Q: What surface of the target does this binder cover?

A: It covers a beta-sheet face and an adjoining loop of small ribosomal subunit protein bS6 from Caldisericum exile, where nonpolar and aromatic side chains lie among charged ones. All structures and binding outcomes here are computed predictions, not assay measurements.

Q: The target sequence is: MNYYEVLYIVSANLSDEERAALVSKFHEFVERNGGSLRSETEWGLKTLAYPILKQDRGYYFLAYINLPASAVKDLYYFFRVTDGFLRAMVVKKEEKKVESTPKETEVKEEPTEQSEEVQENV

The starting 65-residue minibinder is: SEEEEEEEAMFDRFWSYLETMMKRLSEMGLDEEEYERLLQEVLNRAMAAHHAAVERFRRERRAAQ

This is the structural model for those sequences.
């Protein structure tokens, strides 16, 4: 299970309802493939010089998802074959390391071998 | 058409640049607020450059007809 950032564009030629349906299809795809949505922000309508239909703008969305690495190719395919998505990219993000084994407190120093042995002989 | 193919290639270069920049920004160890601010700046600048390039291409094509 990995953490991904997904930036995608939906055609401005769609109605509000059609756009919402595409966004829902993306979320459902993620869940059906073993993932989950963490958050999604609509960056909104932005300038776009796209070649088809002379559209000047597209709707940009930024999503953060959990998804198995094995499903990323399927996600790209989903975006490619689903009408209304203009572009998409999937960038792997690192999880925040909240805790690990306490090796941080030990590993920073040399092993204590010397201190236990040598000190006593003198 | 040739025009659509060229404009699509221009958009693909813009999109690939964004992907490259998102990966590079992600490697910088920025906090979430700094990352989002910088990503928005990169997006805005890249979109403006892309839009200007496409407008120039369309203008030149129309003048050649």

How do they meet?

A: On binder helix 1, F11 rests against target L48, Y50 and R87, W15 and M22 cover the sheet around target L7 and M89, and E8 and D12 form salt bridges with target R87. On helix 2, L39, Q40, L43 and M47 line the patch formed by target W43, K46 and Y60.

Q: What happens when the binder goes from M to L at position 47 and H to N at position 51?

A: The modelled interface improves, making this variant the incumbent, the design on which further swaps are made. Binder L47 still touches target K46 but trades Y60 for L48. Where the histidine only leaned on target T47, N51 hydrogen bonds to the backbone of T47 and A49. A small amide suits exposed backbone, though neither swap can be credited alone.

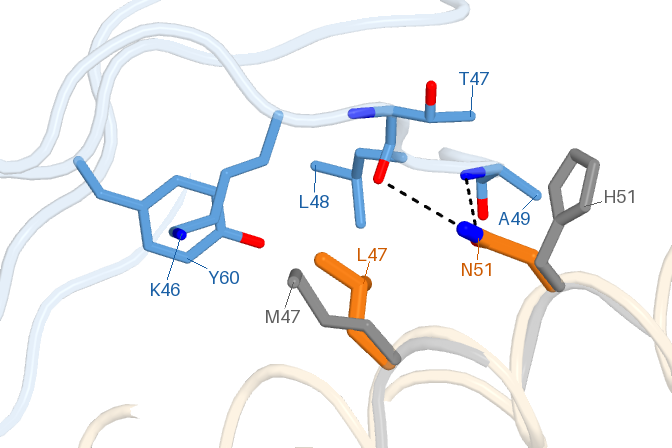
M to L at position 47 and H to N at position 51, old side chains gray and new orange, with target K46 through A49 and Y60 in blue. Dashes in these pictures mark polar contacts in a single prediction; only those that persist from model to model count as bonds in the text.

Q: What about E to F at position 7 with E to S at position 8?

A: The modelled interface deteriorates. On helix 1, F7 reaches target Y50 as well as P51, but S8 gives up the contact that E8 makes with P51 in the incumbent. Binder D12 also loses its salt bridge to target R87, and such losses may outweigh the added ring.

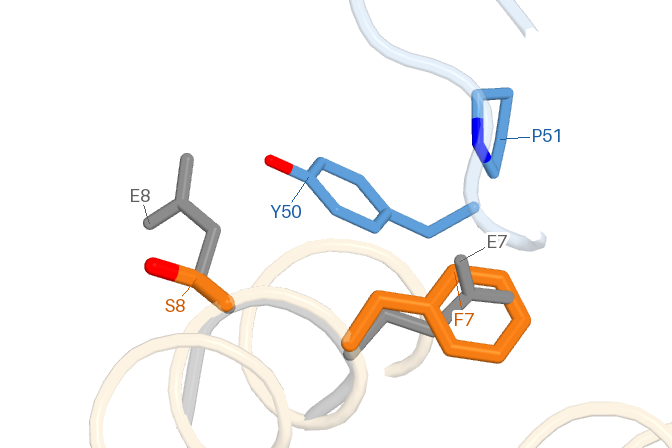
E to F at position 7 and E to S at position 8, beside target Y50 and P51.

Q: And E to K at position 4?

A: The modelled interface is essentially unchanged, so the incumbent stays. Near the start of helix 1, the glutamate grazes target P51 and the lysine grazes I52, probably too lightly for charge to matter.

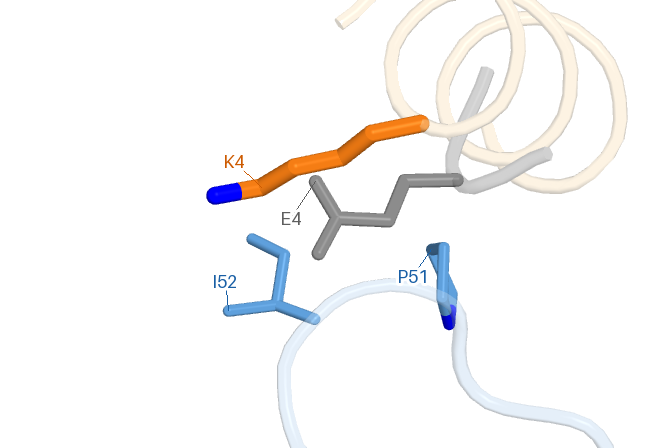
E to K at position 4, with target P51 and I52.

Q: How does a variant fare with D to P at position 12, L to V at position 39 and L to E at position 43?

A: The modelled interface deteriorates sharply, and no reliable binding arrangement emerges. In the incumbent, D12 pairs with target R87 and both leucines lie against target W43. Proline could disrupt helix 1, valine has less reach, and glutamate brings charge to an aromatic patch, but their effects cannot be separated.

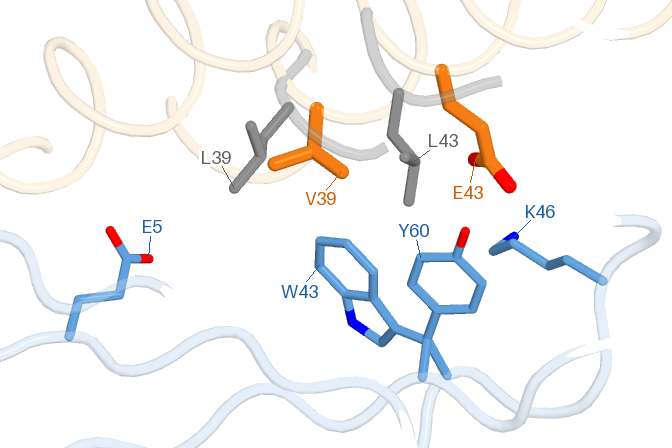
L to E at position 43 and L to V at position 39, overlaid on the incumbent's pose near target W43, K46 and Y60.

Q: What comes of F to L at position 14, Y to F at position 35 and L to F at position 39?

A: Together they make the modelled interface deteriorate. Binder position 35 loses its hydroxyl and its hydrogen bond to target E5, F39 reaches target L7 as well as W43, and position 14 has no stable contact either way. Binder L18 also leaves target L7 and M89. Despite new hydrogen bonds elsewhere, the missing hydroxyl or altered packing may be costly.

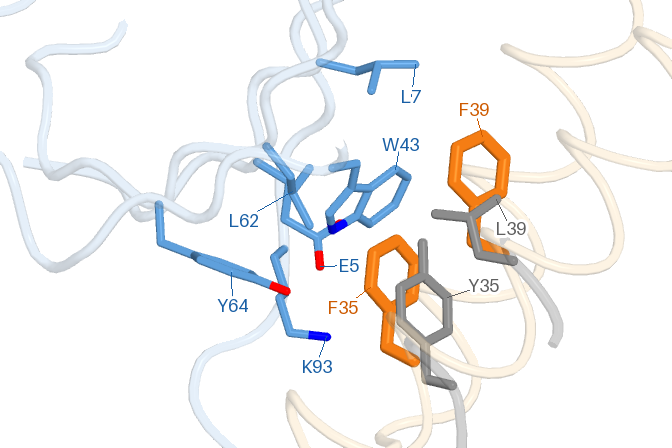
Y to F at position 35 and L to F at position 39, with target E5, L7, W43 and L62.

Q: What does F to Q at position 11 do?

A: The modelled interface deteriorates severely. Binder F11 nestles among target L48, Y50, P51 and R87, whereas glutamine keeps only Y50. Binder E7 and E8 lose target P51, and the salt bridge to R87 breaks. The ring appears to anchor this end of helix 1 as a flexible polar side chain cannot.

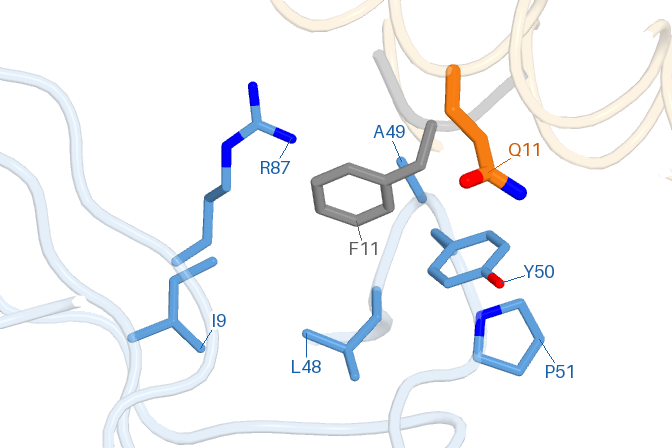
F to Q at position 11, among target L48, Y50, P51 and R87.

Q: And Q to H at position 40?

A: This swap improves the modelled interface and joins the incumbent. Like the glutamine, binder H40 lies against target W43, but it adds a hydrogen bond to target K46. A ring that can also accept a hydrogen bond plausibly suits neighbouring tryptophan and lysine, even though binder L18 loosens from the sheet.

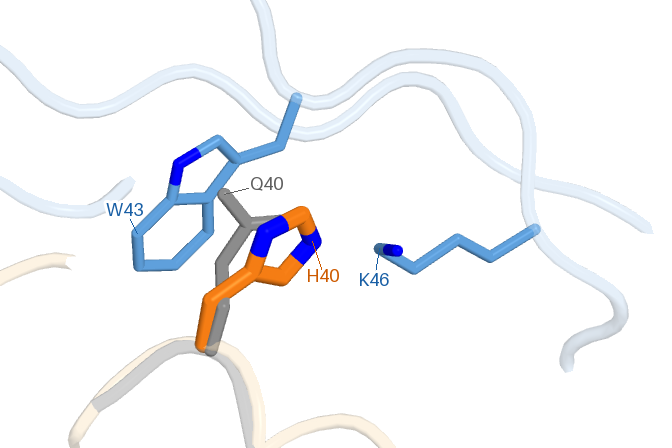
Q to H at position 40, beside target W43 and K46.

Q: What follows from F to Y at position 14, L to I at position 18 and L to N at position 43?

A: The modelled interface improves, and all three swaps carry forward. Binder F14 only brushed target Y60, while the hydroxyl of Y14 allows a hydrogen bond to it. Binder I18 settles onto target M89, and N43 keeps target W43 but lets go of K46 and Y60. The helix 1 contacts may explain the gain, though this variant cannot establish that.

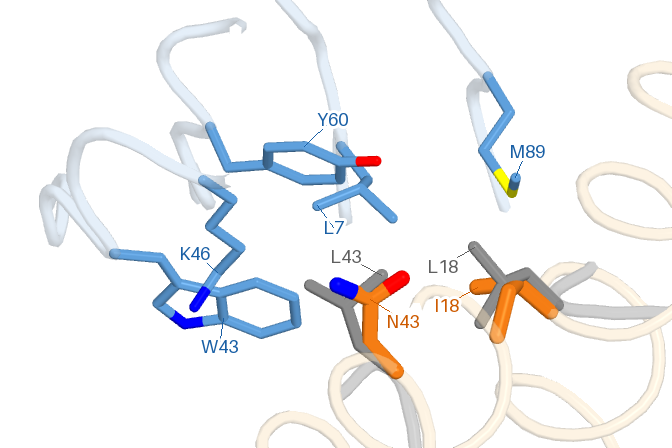
L to N at position 43 and L to I at position 18, with target L7, W43, K46, Y60 and M89.

Q: How about E to I at position 32?

A: The modelled interface holds about level, and the swap is dropped. This helix 2 position exchanges a glancing touch on target Y3 for packing against Y64, apparently too peripheral to help.

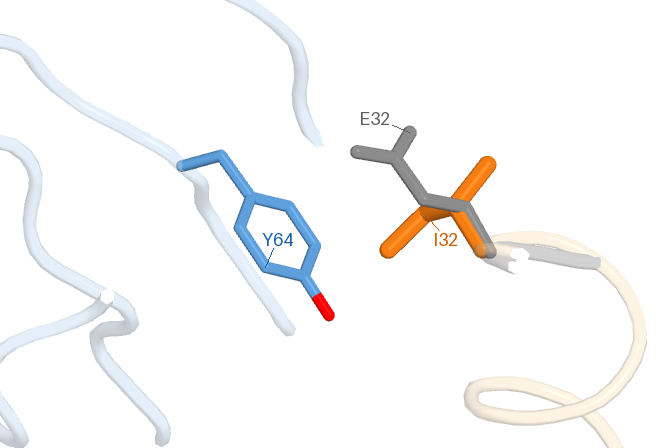
E to I at position 32, beside target Y64.

Q: And H to R at position 40?

A: Little changes in the modelled interface, so histidine stays. Arginine still lies on target W43 and hydrogen bonds to its backbone, but it replaces the bond to target K46 with a nearby like charge. Gain and penalty may cancel.

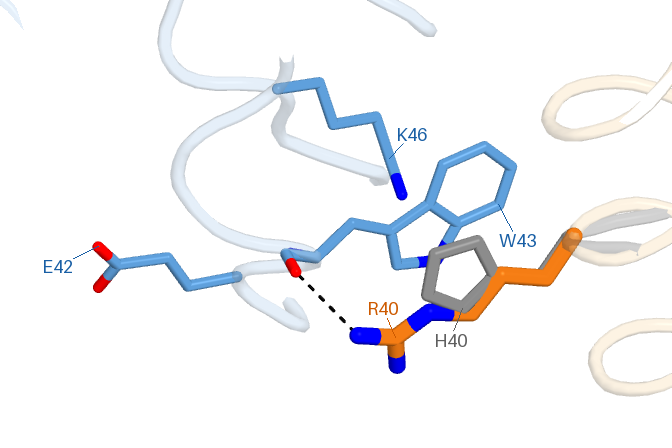
H to R at position 40, with target E42, W43 and K46.

Q: What if an earlier swap is undone, with N to L at position 43?

A: The modelled interface stays much the same, and the incumbent keeps N43. Leucine touches target L7, K46 and Y60 in addition to W43, without evident benefit. This suggests that the earlier gain came from binder Y14, I18 or both.

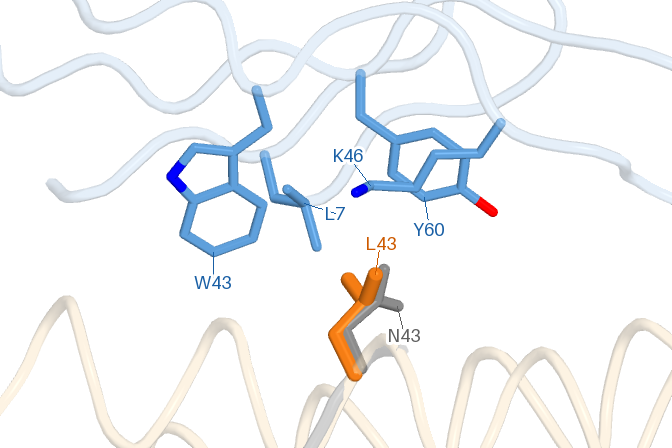
N to L at position 43, among target L7, W43, K46 and Y60.

Q: What about E to R at position 7, E to S at position 8 and L to E at position 47?

A: The modelled interface deteriorates greatly. Binder R7 keeps target P51, S8 loses it, and F11 slips off target Y50 and P51. Binder E47 retains target K46 but abandons L48 and Y60. A carboxylate probably fits that largely nonpolar spot poorly, although the serine swap also appears in an earlier losing variant and may share the blame.

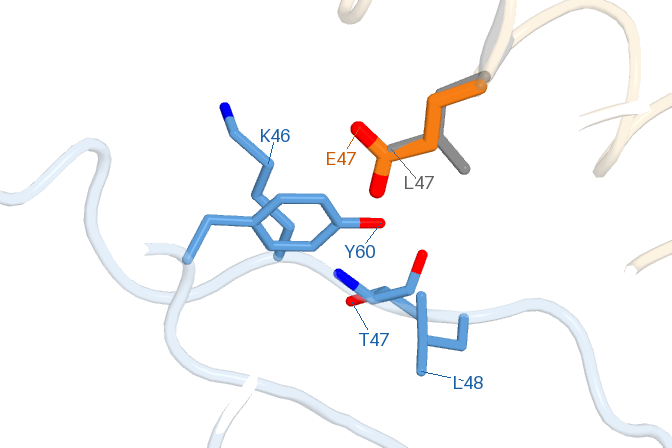
L to E at position 47, with target K46, T47, L48 and Y60.

Q: And E to I at position 36?

A: No clear change shows in the modelled interface, and the incumbent stands. Both side chains reach from helix 2 to target L62 and Y64, so the carbon stem of glutamate may already supply the useful packing.

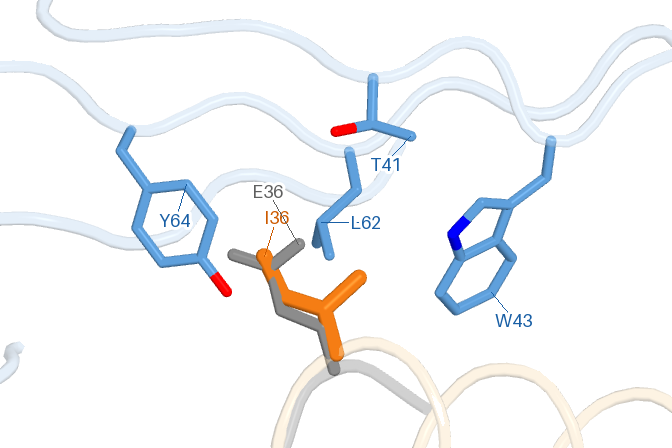
E to I at position 36, near target T41, W43, L62 and Y64.

Q: How do E to K at position 19, H to R at position 40 and A to R at position 48 fare together?

A: They leave the modelled interface about where it was, and none is kept. Binder K19 retains target M89, adds V91 and hydrogen bonds to Q119 in the target's tail, which may be too mobile to offer much. Binder R40 again sits near the like charge of target K46, and position 48 makes no lasting contact before or after.

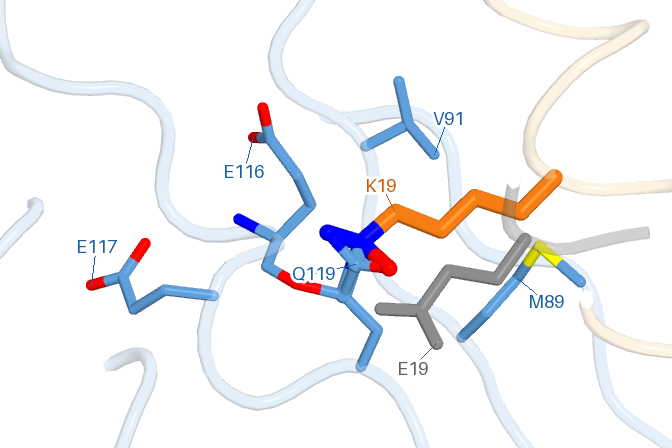
E to K at position 19, with target M89, V91 and Q119.

Q: What about W to M at position 15 with H to R at position 40?

A: Here the modelled interface deteriorates. Binder W15 spreads across target L7, I9, R87, A88 and M89, while the slimmer methionine misses L7 and A88. Binder R40 makes the same contacts as when it was neutral alone, so losing the broad ring is the likelier cause.

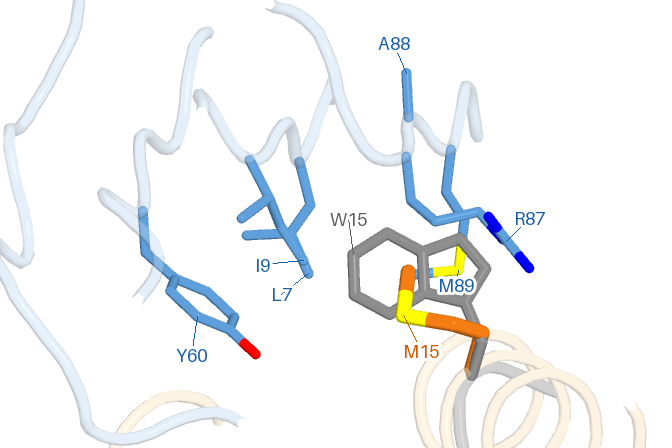
W to M at position 15, over target L7, I9, R87, A88 and M89.

Q: And H to Y at position 40?

A: The modelled interface is about as good as before, and histidine remains. Tyrosine likewise rests on target W43 and hydrogen bonds to K46, so either polar ring seems able to do the job.

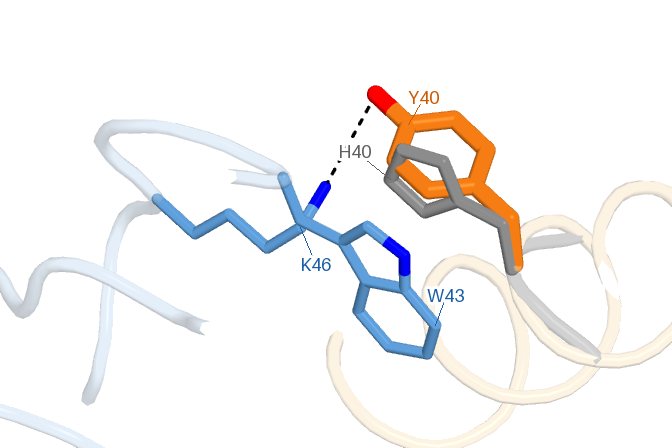
H to Y at position 40, beside target W43 and K46.

Q: Which design comes out best overall?

A: The incumbent does, and its modelled interface improves greatly on the start, with a confidently predicted pose. It carries F to Y at position 14, L to I at position 18, Q to H at position 40, L to N at position 43, M to L at position 47 and H to N at position 51.

Its sequence is: SEEEEEEEAMFDRYWSYIETMMKRLSEMGLDEEEYERLLHEVNNRALAAHNAAVERFRRERRAAQ

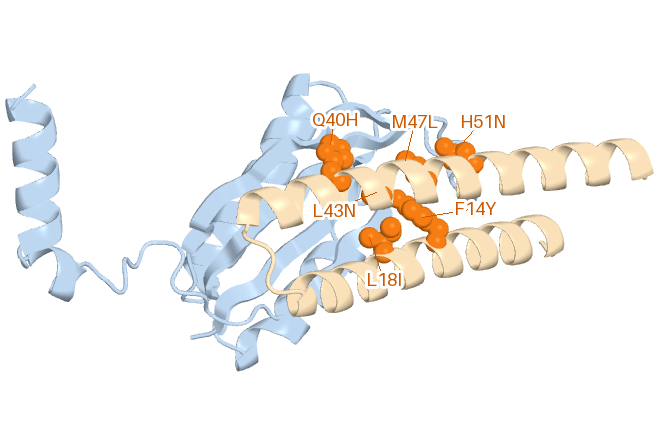
The final complex, with the target pale blue, the binder pale orange and side chains that differ from the start as orange spheres.

Q: What does this target want from a binder?

A: The predictions favor aromatic anchors on helix 1: F11 against the target loop from L48 to P51 and, probably, W15 across the sheet. Nonpolar I18 and M22 extend the binder's cover of target M89. On helix 2, they favor a side chain at position 40 that both lies on target W43 and hydrogen bonds nearby, with histidine, tyrosine and arginine about equal.

The favored design also sets L47 against target L48 and matches polar partners: binder N51 with the target backbone at T47 and A49, Y14 with target Y60, Y35 with target E5, and D12 with target R87. Support for these comes only from combined swaps.

Binder positions 4, 19, 32, 36 and 48 tolerate the swaps tried, and position 43 accepts leucine or asparagine, so extra contacts alone do not ensure better predicted binding. The clearest thing to avoid is trading the ring at position 11 for a flexible polar side chain. Less certainly, the predictions disfavor a smaller residue at 15, serine at 8, proline within helix 1, and glutamate at 43 or 47.